A site made of exposed strand backbone and hydrophobic side chains, with charged groups close by, poses a mixed chemical problem: a binder must cover the greasy surface without stranding polar atoms away from water. Here the site belonged to a ChsH2 C-terminal OB-fold domain-containing protein from Paracoccus, and the binder was a nanobody. All structures and binding outcomes were computational predictions, and none was measured.

Target sequence: MAAPSTASLGPEAEYLQALREGRFCFQRTAAGRAVFPPRLAAPGDGAALEWAQSSGRGRVHAVTEQPQKPPAPSRIIAIVEMEEGFRLLSRIETEVPVRIGQCLRAVIAGESDPPHVFFVPQGEQDEG

Starting nanobody, numbered sequentially like the target: QVQLQESGGGLVQPGGSLRLSCAASGFTLRDYLINWVRQAPGEGREWVSSIIPVAGLTYYADSVKGRFTIARDNVKNTLYLLMDSLKSDDTAVYYCARTDGIWTIGSLGNLSWGQGTQVTVSS

In the starting model, Trp103 and Ile105 of the binder's CDR3 formed backbone hydrogen bonds with target Ile108, while CDR2 rested against target Glu93, Phe118 and Val120. This design was the first incumbent, the best so far, on which candidates were built and judged.

The first candidate was Y32A/Y59N/I105V. Binder Tyr32 and Tyr59 had only grazed target Asp126 and Phe118, respectively, whereas Ile105 had lain against target Val107 and Phe118. The combination was predicted to be strongly deleterious. No reliable bound arrangement emerged, so contacts could not explain the loss.

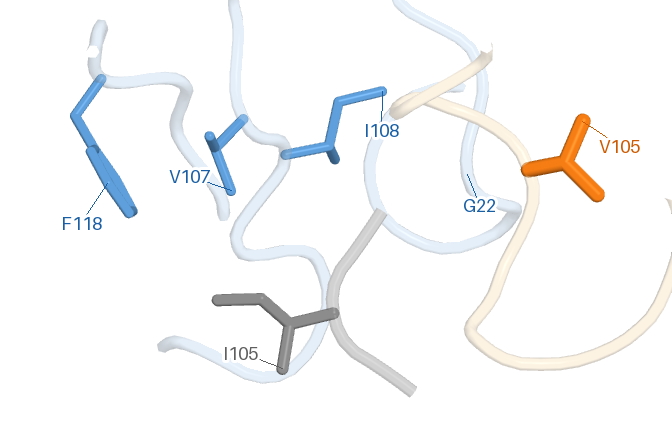
I105V laid onto the earlier pose, with the old side chain gray, the new one orange, and target Gly22, Val107, Ile108 and Phe118 blue. Dashes in these pictures mark polar contacts in a single prediction; the text follows the consensus of the predictions, so the two can differ.

D31Q/V54Y/I105M put methionine in place of that same isoleucine, and also replaced binder Asp31, near target Gln125, and binder Val54, near target Thr94 and Pro121. The prediction was strongly deleterious, with no dependable complex. Flexible methionine may have fitted less well than branched isoleucine, but its effect was not isolated.

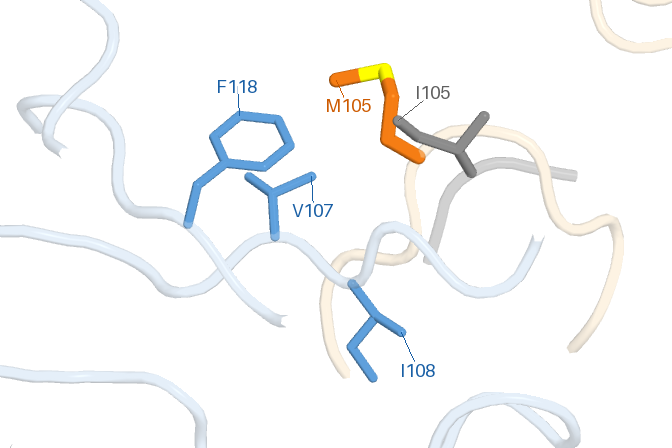
I105M beside target Val107, Ile108 and Phe118.

I52V/T104Q shortened binder Ile52, which had contacted target Phe118, and replaced Thr104, which had touched target Gly22 and Ile108 and hydrogen-bonded to the glycine's backbone. This pair was predicted to be severely deleterious. The binder could not be placed with confidence, possibly because two close fits were disturbed together.

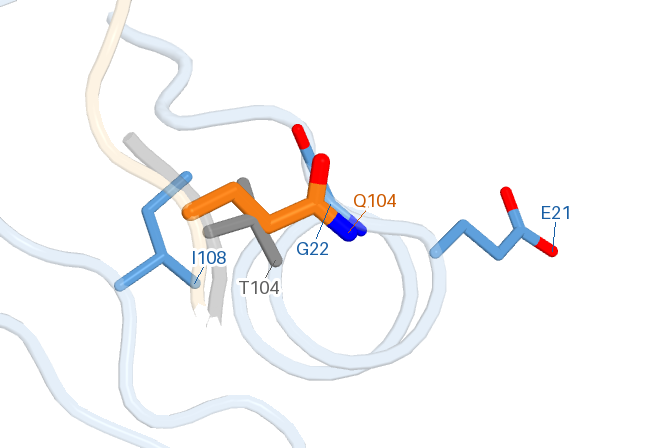
T104Q with target Glu21, Gly22 and Ile108.

Next came A55V/L57D/I105L. Binder Ala55 had skimmed target Glu93 through Glu95, Leu57 had leaned on target Glu93, and Ile105 had covered target Val107 and Phe118. Modelling rated the set strongly deleterious and gave no trustworthy pose. An aspartate near target Glu93 could have been repelled, although either companion change might also have mattered.

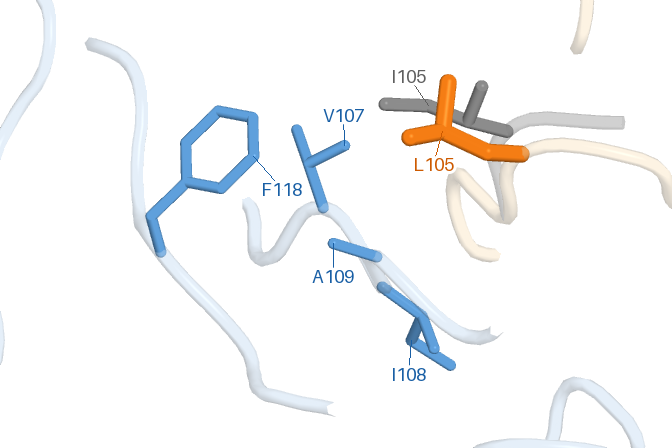
I105L among target Val107, Ile108, Ala109 and Phe118.

D31E/A55Y enlarged two binder residues with only glancing contacts, Asp31 by target Gln125 and Ala55 by target Thr94 and its neighbours. It was predicted to be deleterious. Glu31 brushed target Gln122, while Tyr55 hydrogen-bonded to target Thr94 and met Val96 and Pro121. Despite further gains elsewhere, binder Pro53, Leu57 and Gly101 lost contacts, suggesting that the binder had shifted at a net cost.

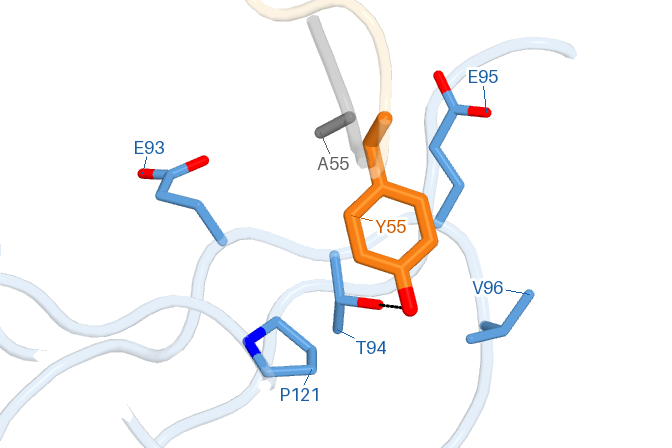
A55Y with target Glu93, Thr94, Glu95, Val96 and Pro121.

In D31L/Y59M, hydrophobic side chains replaced binder Asp31 and Tyr59, which had scarcely reached target Gln125 and Phe118. The computed effect was strongly deleterious. No credible complex was obtained, and those faint original contacts offered no explanation.

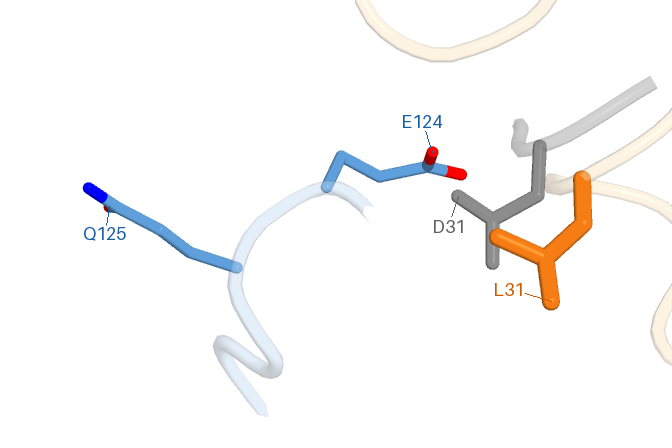
D31L near target Glu124 and Gln125.

D31S/I52M/Y59F altered the same two peripheral positions along with binder Ile52, a partner of target Phe118. Again the prediction was strongly deleterious, and the pose was uncertain. Every candidate that replaced binder Tyr59 had ended this way, but none changed it alone.

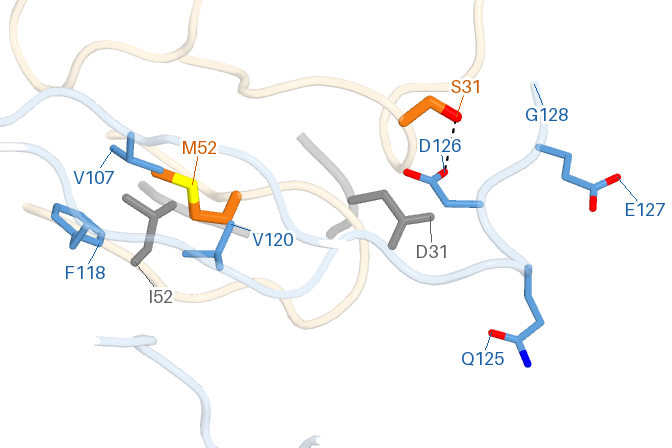
I52M and D31S with target Val107, Phe118, Val120 and Gln125 through Gly128.

I34M/T104V/G106R removed the hydroxyl through which binder Thr104 had bonded to target Gly22, and replaced Ile34 and Gly106, neither in consistent contact with the target. It was predicted to be strongly beneficial and became the incumbent, carrying all three changes forward. Arg106 formed a salt bridge with target Glu111, Val104 still fitted against target Gly22 and Ile108, and Met34 made no lasting contact. Binder Ile102 also gained target Phe24 and Gly56, while CDR2 contacts rearranged. The new charge pair was a plausible source of the gain, though it was not tested separately.

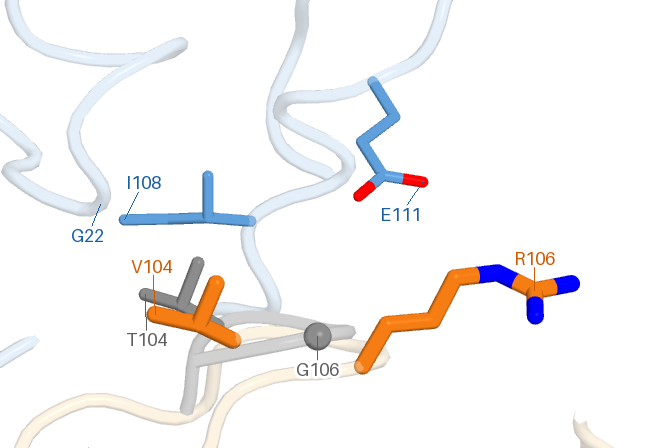
T104V and G106R with target Gly22, Ile108 and Glu111.

A55R/L57I/V104W followed. In the new incumbent, Ala55 had touched target Val120, Leu57 target Glu93 and Phe118, and Val104 target Gly22 and Ile108. The predicted result was strongly deleterious. Arg55 made a backbone hydrogen bond to target Glu95 and Trp104 added target Glu21, but Ile57 barely reached the surface, and binder Ile52 and Ile102 lost contacts. The bulkier residues may have unseated their neighbours.

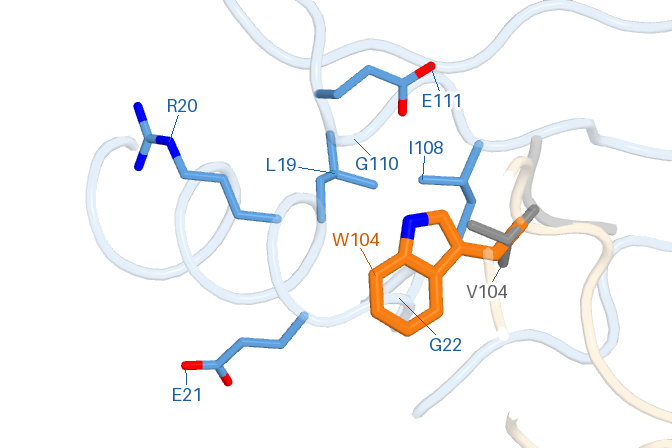
V104W with target Leu19 through Gly22, Ile108, Gly110 and Glu111.

V54R/W103M exchanged binder Val54, which had grazed target Pro121, and Trp103, which had spanned target Arg105, Val107 and Val120. Predicted to be beneficial, both changes entered the incumbent. Arg54 paired its backbone with that of target Glu95 and lay along target Pro121 and Gly123. Met103 gave up target Val120 but kept its other contacts. Binder Arg30 gained a salt bridge to target Glu95, and Asp31 a backbone hydrogen bond to target Arg105. Closer engagement of CDR1 and CDR2 probably helped, though neither change could be credited alone.

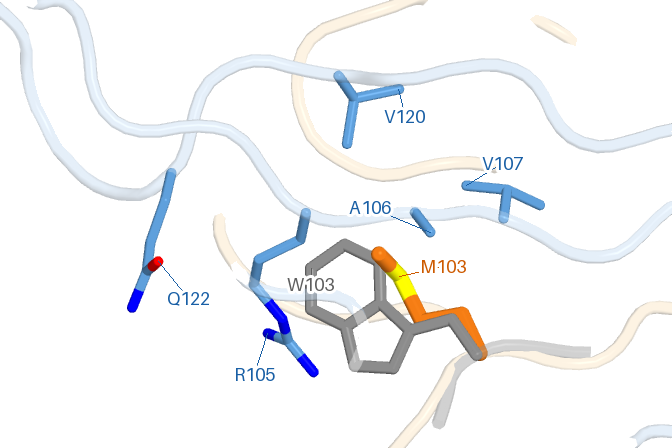
W103M beside target Arg105, Ala106, Val107, Val120 and Gln122.

D31S/L57I replaced the newly bonded Asp31 and moved the branch point of Leu57, which had rested on target Glu93 and Phe118. The calculation found this deleterious. Ser31 lost the bond to target Arg105, Ile57 lost target Phe118, and the bonds from binder Arg54 and Arg72 to target Glu95 disappeared. Small changes had apparently loosened a wider network.

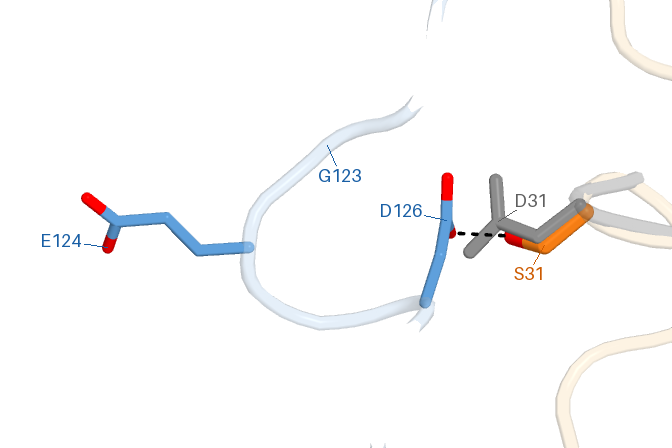
D31S near target Gly123, Glu124 and Asp126.

With P53K/I102Y, larger residues replaced binder Pro53, just within reach of target Val120, and Ile102, which had abutted target Ile108. A strongly deleterious effect was predicted. Lys53 hydrogen-bonded to target Gln122 and Tyr102 to the backbone of target Phe24 and Ser54, yet binder Ile105 left target Ala109 and Phe118, and Asp31 lost its bond. Peripheral hydrogen bonds seemed a poor trade for central packing.

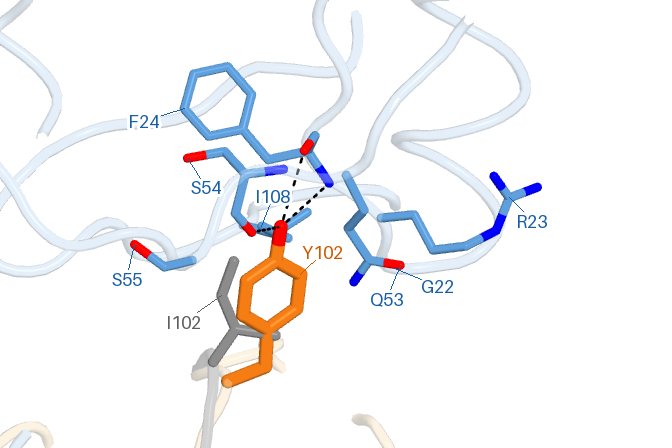
I102Y with target Phe24, Gln53, Ser54, Ser55 and Ile108.

L57E/G101D introduced acids at binder Leu57, the partner of target Glu93 and Phe118, and Gly101, which had brushed target Arg105. It was predicted to be deleterious. Asp101 found no stable partner, Glu57 sat close to target Glu93, and binder Arg54 and Arg72 lost their bonds to target Glu95. Repulsion between the neighbouring carboxylates was a likely contributor.

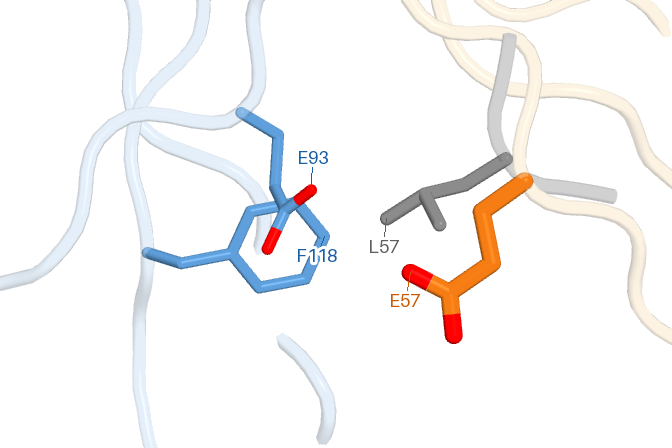
L57E beside target Glu93 and Phe118.

R30Y/I102V/R106K altered the binder arginines that had formed salt bridges with target Glu95 and Glu111, and trimmed Ile102 where it had met target Ile108. The prediction was about neutral, and the incumbent stayed. Tyr30 hydrogen-bonded to target Glu95, Lys106 preserved the salt bridge, and Val102 made only faint contact. Keeping both glutamates partnered may have sufficed.

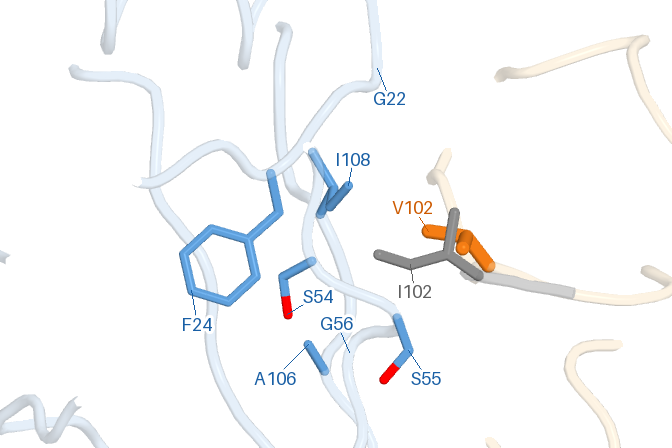
I102V with target Phe24, Ser55, Gly56 and Ile108.

R30Y/I102D again replaced the arginine facing target Glu95, now with aspartate substituting for the isoleucine beside target Ile108. This was predicted to be roughly neutral and was not adopted. Tyr30 again bonded to target Glu95, and Asp102 hydrogen-bonded to target Gln53, perhaps offsetting the lost packing and the lost bond from binder Asp31.

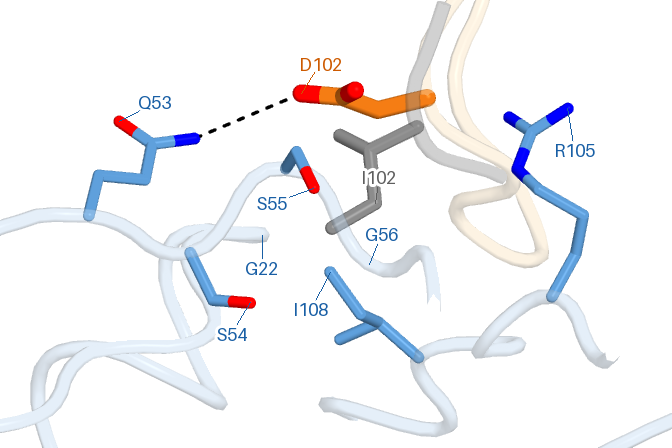
I102D with target Gln53, Ser55, Arg105 and Ile108.

D31N/R106F removed the charges of binder Asp31, backbone-bonded to target Arg105, and Arg106, paired with target Glu111. The modelled outcome was strongly deleterious. Phe106 still touched that glutamate but could not form a salt bridge, Asn31 lost the hydrogen bond, and binder Arg54, Leu57 and Arg72 lost interactions. Set beside the tolerated lysine, this suggested that positive charge mattered at position 106, although D31N may have contributed.

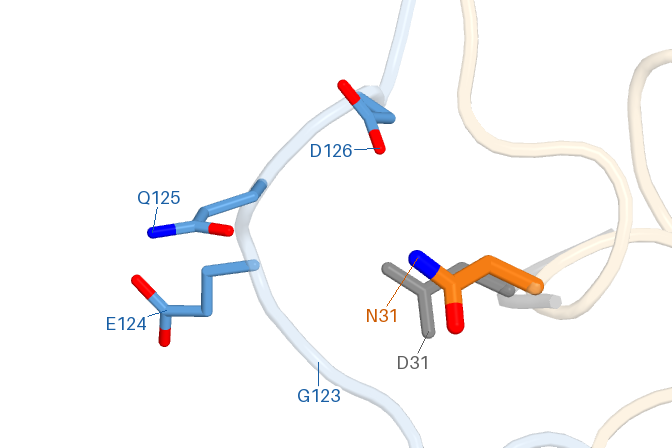
D31N near target Gly123, Glu124, Gln125 and Asp126.

The best design overall carried I34M/V54R/W103M/T104V/G106R. Together these changes were predicted to be strongly beneficial relative to the start, and the interface was modelled with confidence.

Final sequence: QVQLQESGGGLVQPGGSLRLSCAASGFTLRDYLMNWVRQAPGEGREWVSSIIPRAGLTYYADSVKGRFTIARDNVKNTLYLLMDSLKSDDTAVYYCARTDGIMVIRSLGNLSWGQGTQVTVSS

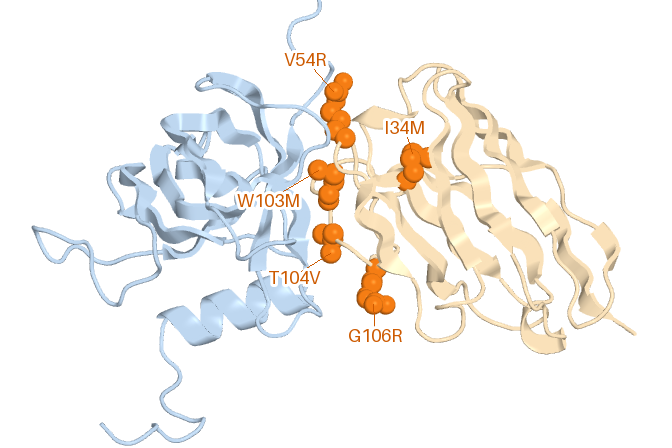
The whole final complex, with the target pale blue, the binder pale orange and side chains that differ from the start as orange spheres.

Across these candidates, the predictions favored a binder whose CDR3 paired its backbone with target Ile108 through positions 103 and 105. They favored hydrophobic side chains there: methionine at 103 against target Arg105 and Val107, a compact valine at 104, and isoleucine at 105 over target Val107, Ala109 and Phe118, supported by binder Ile52 and Leu57. Around this core, they favored arginine or lysine at 106 for target Glu111, Asp31 for the backbone bond to target Arg105, and a network around target Glu95 involving binder Arg72, the backbone of Arg54, and arginine or tyrosine at 30. Binder position 102 tolerated valine or aspartate.

Because changes always came in groups, the warnings remained inferences. The predictions disfavored candidates that replaced binder Asp31, Ile52, Leu57, Tyr59 or Ile105, set an acid beside target Glu93, removed the charge at binder position 106, or added bulk at 55, 102 or 104, even when that bulk made new contacts.